# Design review of a minibinder for ATP-dependent RNA helicase CshA

The target was ATP-dependent RNA helicase CshA from Agaricomycetes.

Target sequence: MLSTFYSWSIEHIKRVFEAKCESDCLQALDETFSQHLEFTFNGSPLTRGGLQKIVLAMLQSSGFRLNVDWLNAVEVPRDGSNRSGMLGGYYIIRNVRKPLPGSSRLALFERHKSVNVEIESESSDPTFDSRRIVKLAIVATDVPVPSSLHTPF

Starting binder sequence: GYEKLLSELITAFLFNQDLDSKSQSFLVKFLNNPGSDLDFVKKNKDEVKEVVKDVKEVNKEIAKQ

This is the structural model for those sequences.
Amino acid sequence: MLSTFYSWSIEHIKRVFEAKCESDCLQALDETFSQHLEFTFNGSPLTRGGLQKIVLAMLQSSGFRLNVDWLNAVEVPRDGSNRSGMLGGYYIIRNVRKPLPGSSRLALFERHKSVNVEIESESSDPTFDSRRIVKLAIVATDVPVPSSLHTPF
Amino acid sequence: GYEKLLSELITAFLFNQDLDSKSQSFLVKFLNNPGSDLDFVKKNKDEVKEVVKDVKEVNKEIAKQ
């Protein structure tokens, strides 16, 4: 019996964004997102290649030290097999780092994301899990972390 | 170098929603480019210069706040 879409999404999104090197990230992307992914980011249609550029840039700027905290999700399986269905969820990516104007240091942000996904199985073979995200819609914003909350030690 | 410029373009897309629609549209084209990012930037130097200018103007306004 396959895991819930929420458990599956927690595992796979964390593997992508919490990857410790580029090769692990690329493998997680391959295991998470369909090659035929339909993707929008804040209303802009992007390719799967565009998603990859964004994820790698976030990981590289953080030194591969991102963390994902899922807050909630709603799932709608198409049937009892958990091989096809939908999920709407909300998670935060922590330790996002980006430059600020006039500063040599990277500033600390958190990315708040509302996501809607469709998950489908690439194979009908019941002996393994072939689930991939085939449709992804993200609404996201970055929230700065105040300096007093940084851990200098 | 071109590596810094490529990073600036991705960052501009992610964080600078105040860019004009022409710059936003160009950044989508850049992200969706299936080939070499460096070759894309070299082929589109004028558009890249305009986006960088827009990003600098937006960043100046943010720094005032």

Binding was never measured, and every structure and outcome here is a computed prediction.

## Tryptophan in place of Leu31

With tryptophan in place of Leu31, in the binder's second helix, predicted binding was weaker. Leucine had rested against the target's Leu46, Lys53 and Ile54, with its backbone hydrogen-bonded to that lysine. Tryptophan kept only Leu46 of these and reached the target's Phe41. The whole binder shifted, rearranging the contacts of its first helix, which suggests that the large ring did not fit the space leucine had filled.

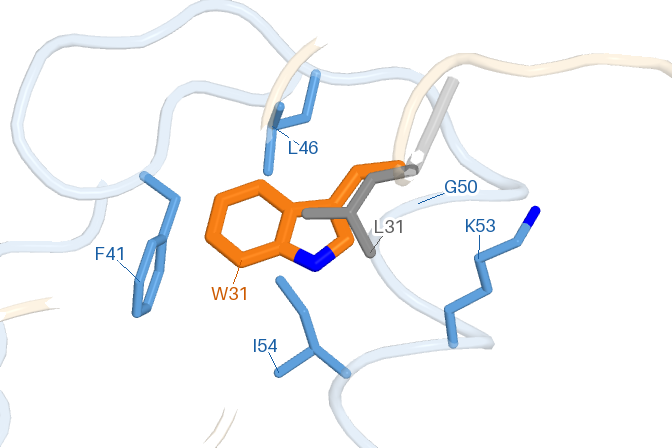
Tryptophan (orange) in place of the binder's Leu31 (gray), with the target's Phe41, Leu46, Lys53 and Ile54 in blue. Here and below, any dashes link polar atoms that lie close in one sampled model; the text follows the consensus of the predictions, so the two can differ.

## Glutamine in place of Asp37

Glutamine in place of Asp37, in the binder's third helix, was expected to hurt. Aspartate had formed a salt bridge with the target's Lys53, whereas the neutral amide merely lay against it. The backbone of the binder's Phe30 also lost its hydrogen bond to that lysine. The missing negative charge was a likely cause.

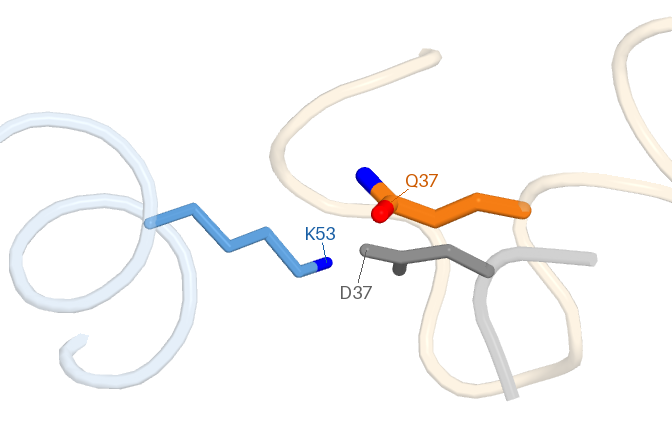
Glutamine in place of the binder's Asp37, beside the target's Lys53.

## Phenylalanine in place of Asn32

The mutant with phenylalanine in place of Asn32, in the binder's second helix, ranked far lower. Asparagine had hydrogen-bonded to the target's backbone at Pro45 and Thr47 and to the Thr47 side chain, while touching Leu46. A phenyl ring cannot make those bonds, which may explain the drop, although the mutant could not be placed reliably on the target.

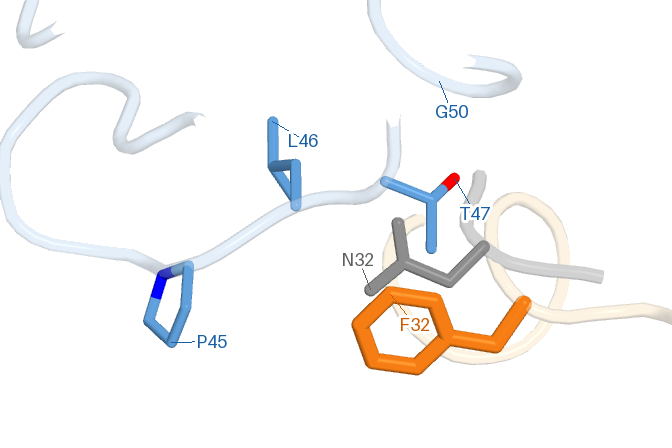
Phenylalanine in place of the binder's Asn32, with the target's Pro45, Leu46 and Thr47.

## Leucine in place of Asn59

The modelled interaction got stronger with leucine in place of Asn59, in the binder's third helix, and this mutant replaced the starting design as the incumbent. Both side chains touched the target's Pro101, so the local contact did not explain the gain. Farther away, the binder's Leu14 left the target's Ile54 for Ala57 and Lys98, adding a backbone hydrogen bond to the latter. That rearrangement may have outweighed contacts lost by the binder's Phe13 and Leu31.

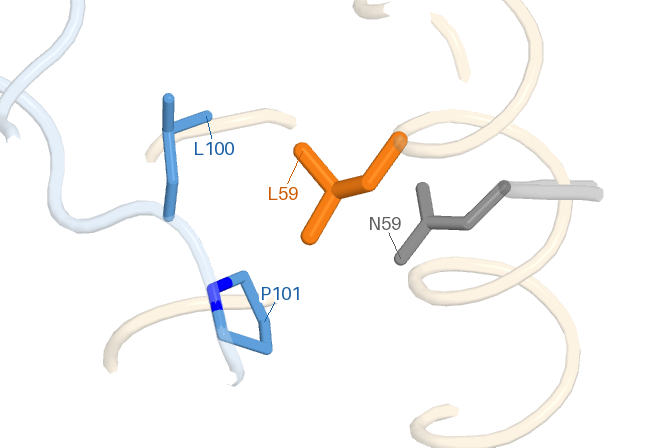
Leucine in place of the binder's Asn59, near the target's Leu100 and Pro101.

## Tyrosine in place of Asp37

Tyrosine in place of the binder's Asp37 was predicted to be very harmful. It lay against the target's Lys53 and hydrogen-bonded to it, but the salt bridge was gone, as was the lysine's bond to the backbone of the binder's Phe30. As with glutamine, a neutral partner seemed a poor substitute for a carboxylate.

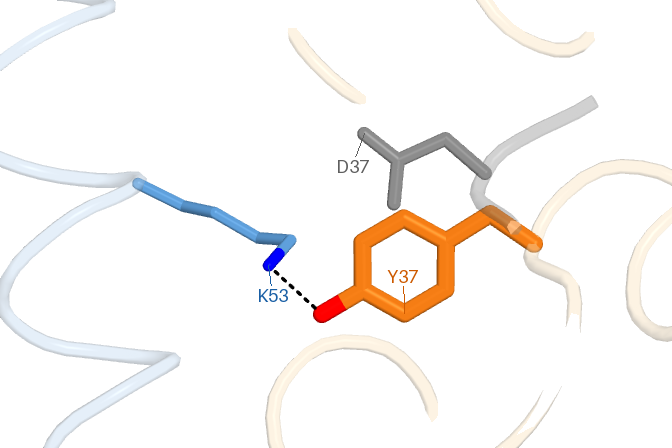
Tyrosine in place of the binder's Asp37, beside the target's Lys53.

## Asparagine in place of Gln17

Asparagine in place of Gln17, in the binder's first helix, weakened predicted binding. Glutamine had lain along a target strand, hydrogen-bonding to Thr141 and the backbone of Asp142. Shorter by one methylene, asparagine bonded instead to the target's Asn42 and the backbone of Ala140. Since the amide was retained, its reach probably mattered.

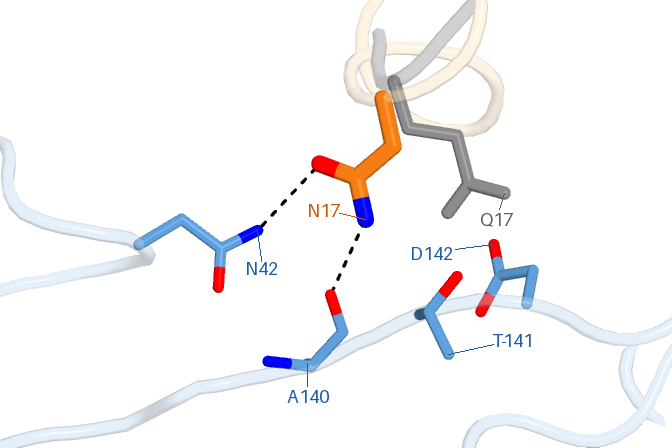
Asparagine in place of the binder's Gln17, with the target's Asn42, Ala140, Thr141 and Asp142.

## Glutamate in place of Asn33

In the loop after the binder's second helix, glutamate in place of Asn33 was predicted to be harmless, but offered no gain and was not kept. Both residues hydrogen-bonded to the target's Lys53 through their backbone, which plausibly made the side chain unimportant.

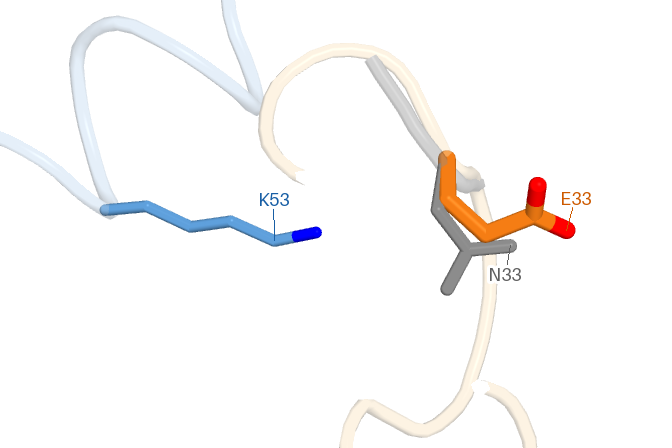
Glutamate in place of the binder's Asn33, near the target's Lys53.

## Tryptophan in place of Asn32

Predicted binding was much weaker with tryptophan in place of the binder's Asn32. No dependable bound arrangement emerged, so the new contacts could not be assessed. Together with the phenylalanine mutant, this suggested that a bulky ring could not stand in for the small amide bonded to the target's backbone at Pro45 and Thr47.

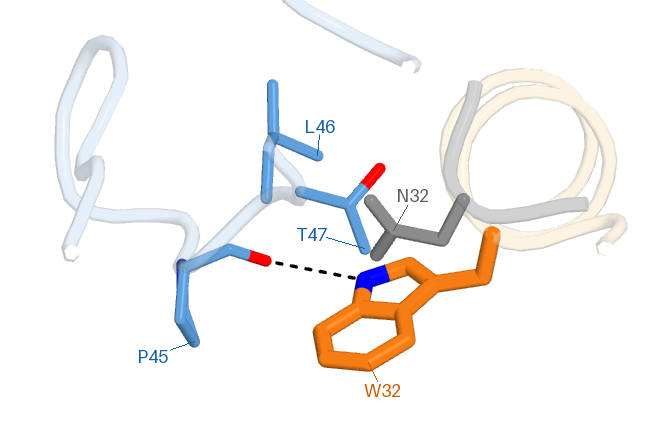
Tryptophan in place of the binder's Asn32, with the target's Pro45, Leu46 and Thr47.

## Tyrosine in place of Leu31

Tyrosine in place of the binder's Leu31 ranked lower than the incumbent. The ring stayed against the target's Lys53 and Ile54 and reached Gly50, but gave up Leu46. The binder's Thr11 and Leu14 also parted from the target's Pro99 and Ala57, respectively. Neither aromatic residue tried here spanned the target's Leu46 and Ile54 as leucine had, a possible reason for both results.

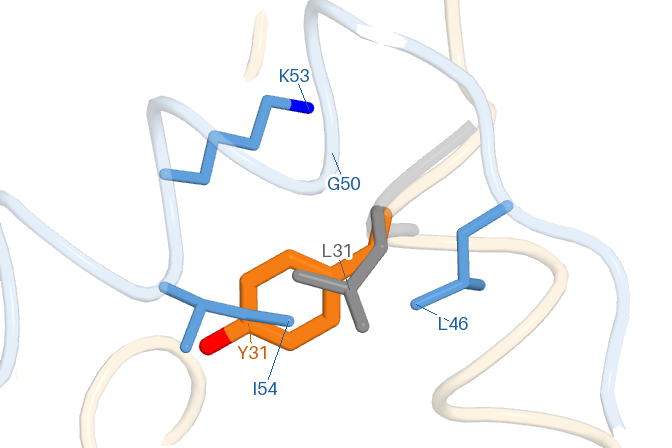
Tyrosine in place of the binder's Leu31, among the target's Leu46, Gly50, Lys53 and Ile54.

## Tyrosine in place of Val28

With tyrosine in place of Val28, in the binder's second helix, the modelled interaction got weaker. Tyrosine preserved valine's contact with the target's Leu46 and extended to Ser44, while the binder's Phe15 exchanged the target's Phe109 for Pro99. These contacts offered no clear explanation for the loss.

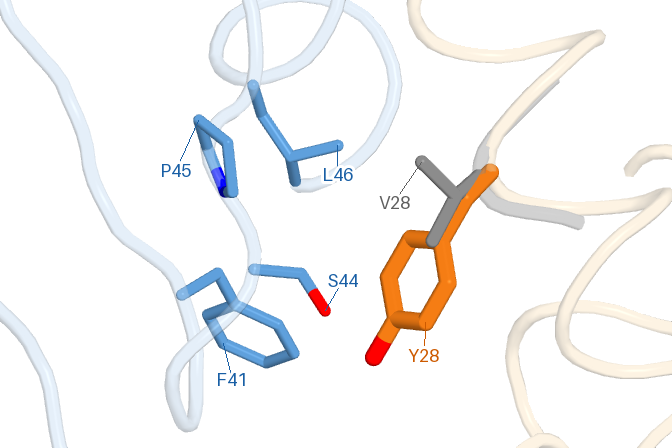
Tyrosine in place of the binder's Val28, near the target's Ser44 and Leu46.

## Isoleucine in place of Phe13

Isoleucine in place of Phe13, in the binder's first helix, made predicted binding much stronger, and the mutant became the incumbent. Phenylalanine had touched the target's Phe41 and Ile54, whereas isoleucine sat against Ile54 and Ala57, on neighboring turns of a target helix. The compact, branched side chain probably fitted that nonpolar face better. The gain came even though the binder's Phe15 left the target's Phe109, and the binder's Phe30 lost its backbone hydrogen bond to the target's Lys53.

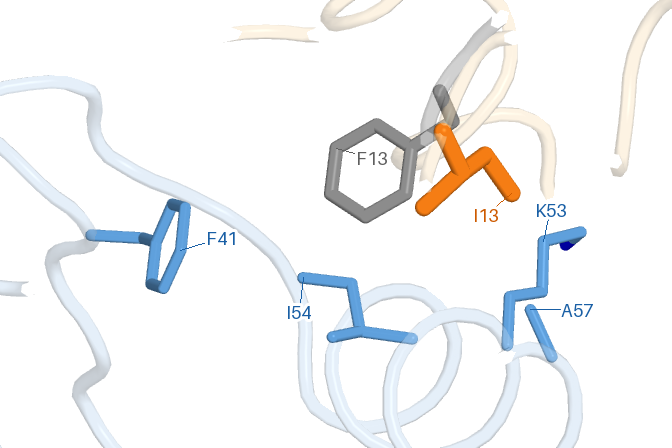
Isoleucine in place of the binder's Phe13, with the target's Phe41, Ile54 and Ala57.

## Asparagine in place of Ala63

Asparagine in place of Ala63, near the end of the binder's third helix, ranked about level with the incumbent and was not carried forward. Alanine had made no lasting contact and asparagine only grazed the target's Leu100, consistent with a position at the margin of the interface.

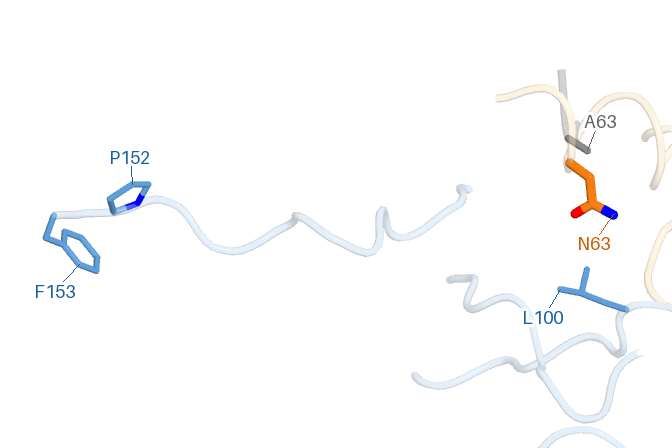
Asparagine in place of the binder's Ala63, with the target's Leu100, Pro152 and Phe153.

## Aspartate in place of Phe15

Aspartate in place of Phe15, in the binder's first helix, was predicted to be harmful. The ring had rested on the target's Lys98, and aspartate formed a salt bridge with the same residue. Meanwhile, the binder's Gln17 settled against the target's Thr141 but lost its hydrogen bond and packing with Asp142. The new charge pair apparently did not repay those losses and the removal of the ring's broad nonpolar surface.

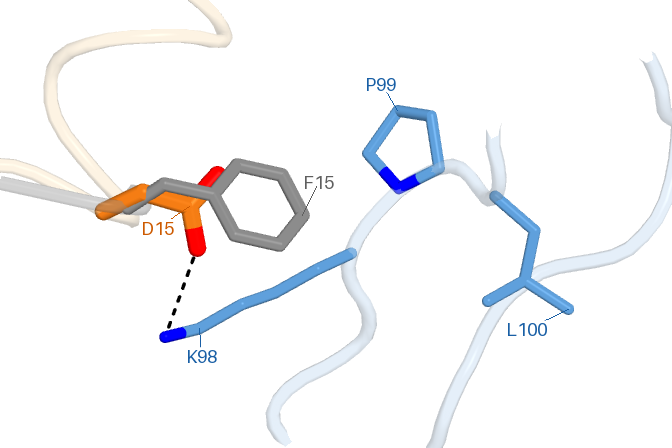
Aspartate in place of the binder's Phe15, beside the target's Lys98, Pro99 and Leu100.

## Aspartate in place of Leu59

Predicted binding was essentially unchanged with aspartate in place of the binder's Leu59, so leucine stayed. Aspartate retained the target's Pro101 and added Leu100, while the binder's Lys56 also reached that proline. Tolerance of a charge here argued against hydrophobicity alone as the reason for leucine's earlier advantage.

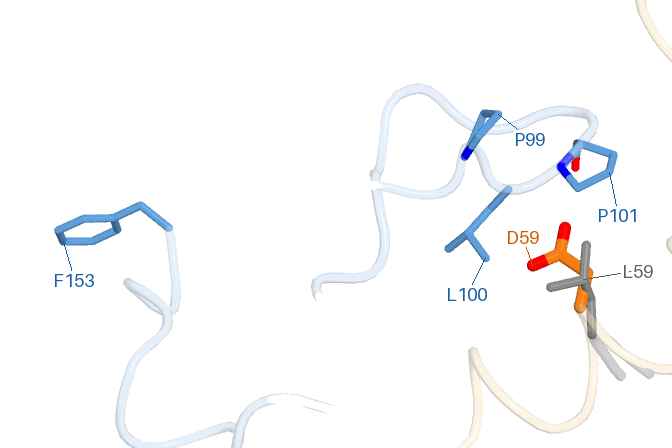
Aspartate in place of the binder's Leu59, near the target's Leu100 and Pro101.

## Alanine in place of Leu59

Alanine in place of the binder's Leu59 was expected to help, and this mutant became the incumbent. Despite its size, alanine touched the target's Leu100 as well as Pro101. The binder's Phe15, Gln17 and Val55 gained packing against the target's Leu100, Thr141 and Pro101, respectively. A methyl group may have let the surfaces settle closer, though size alone would not explain why leucine and aspartate fared better than asparagine.

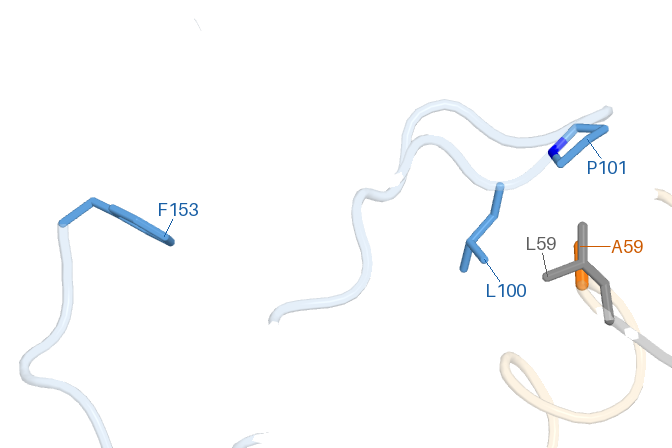
Alanine in place of the binder's Leu59, with the target's Leu100, Pro101 and Phe153.

## Tyrosine in place of Phe15

The modelled interaction held steady with tyrosine in place of the binder's Phe15, and the mutation was not kept. The ring remained on the target's Lys98 and traded Leu100 for Pro99, hydrogen-bonding to the proline's backbone. The binder's Val55 and Ile62 lost contacts with the same target loop, perhaps cancelling any benefit.

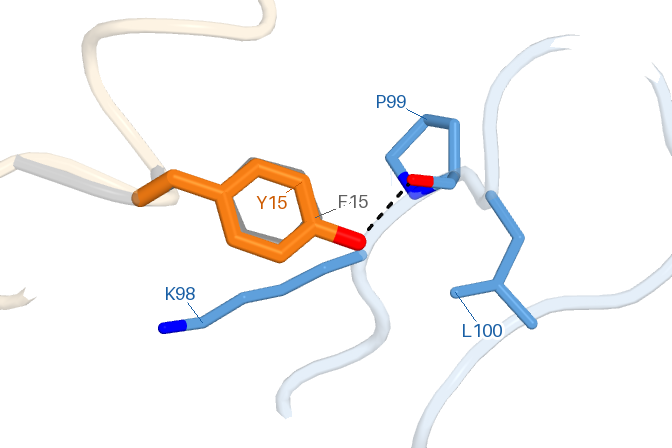
Tyrosine in place of the binder's Phe15, beside the target's Lys98, Pro99 and Leu100.

## Glutamate in place of Asp46

Glutamate in place of Asp46, in the binder's third helix, was predicted to make little difference, and the incumbent stood. The charge was conserved, and neither side chain made sustained contact with the target.

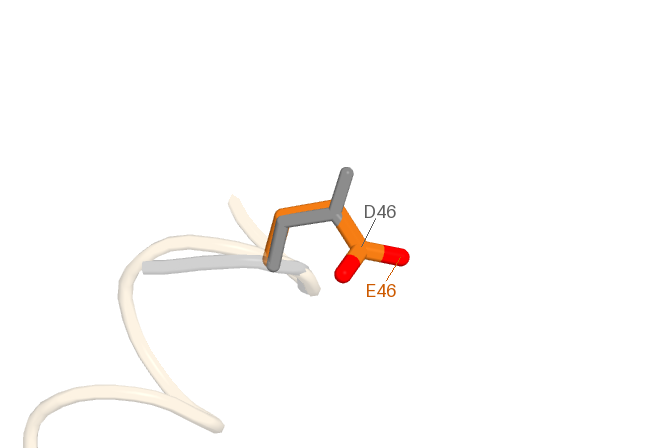
Glutamate in place of the binder's Asp46, with no target residue near enough to be drawn.

## The design with Ile13 and Ala59

The best design overall carried isoleucine in place of Phe13 and alanine in place of Asn59, the latter by way of leucine. It ranked far higher than the starting binder, and its interface was predicted with confidence.

Final binder sequence: GYEKLLSELITAILFNQDLDSKSQSFLVKFLNNPGSDLDFVKKNKDEVKEVVKDVKEVAKEIAKQ

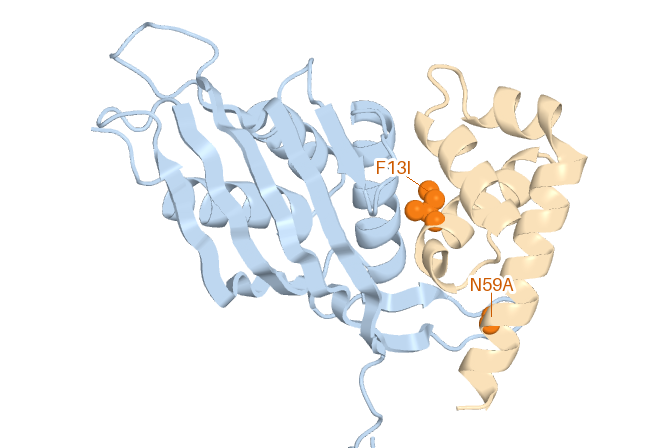
The final complex, with the target in pale blue, the binder in pale orange and the binder's Ile13 and Ala59 side chains as orange spheres.

## What the predictions favored against this target

The predictions favored aliphatic side chains on the target's nonpolar patch of Leu46, Ile54, Ala57 and Met58, covered by the binder's Ile10, Ile13, Leu14, Val28 and Leu31. Around the target's Lys98, Leu100 and Pro101, they preferred phenylalanine or tyrosine at binder position 15 and alanine at 59, supported by the binder's Val55, Lys56 and Ile62.

The favored polar contacts were specific: the binder's Asn32 for the target's backbone at Pro45 and Thr47, its Asp37 for the target's Lys53, and its Gln17 for the target's Thr141 and Asp142. Binder positions 33, 46 and 63 each tolerated the one mutation tried.

On the binder, the predictions argued against aromatic rings at 13, 28 and 31, aspartate at 15, a shorter amide at 17 and loss of the charge at 37. Rings in place of Asn32 or Asp37 carried especially large predicted penalties.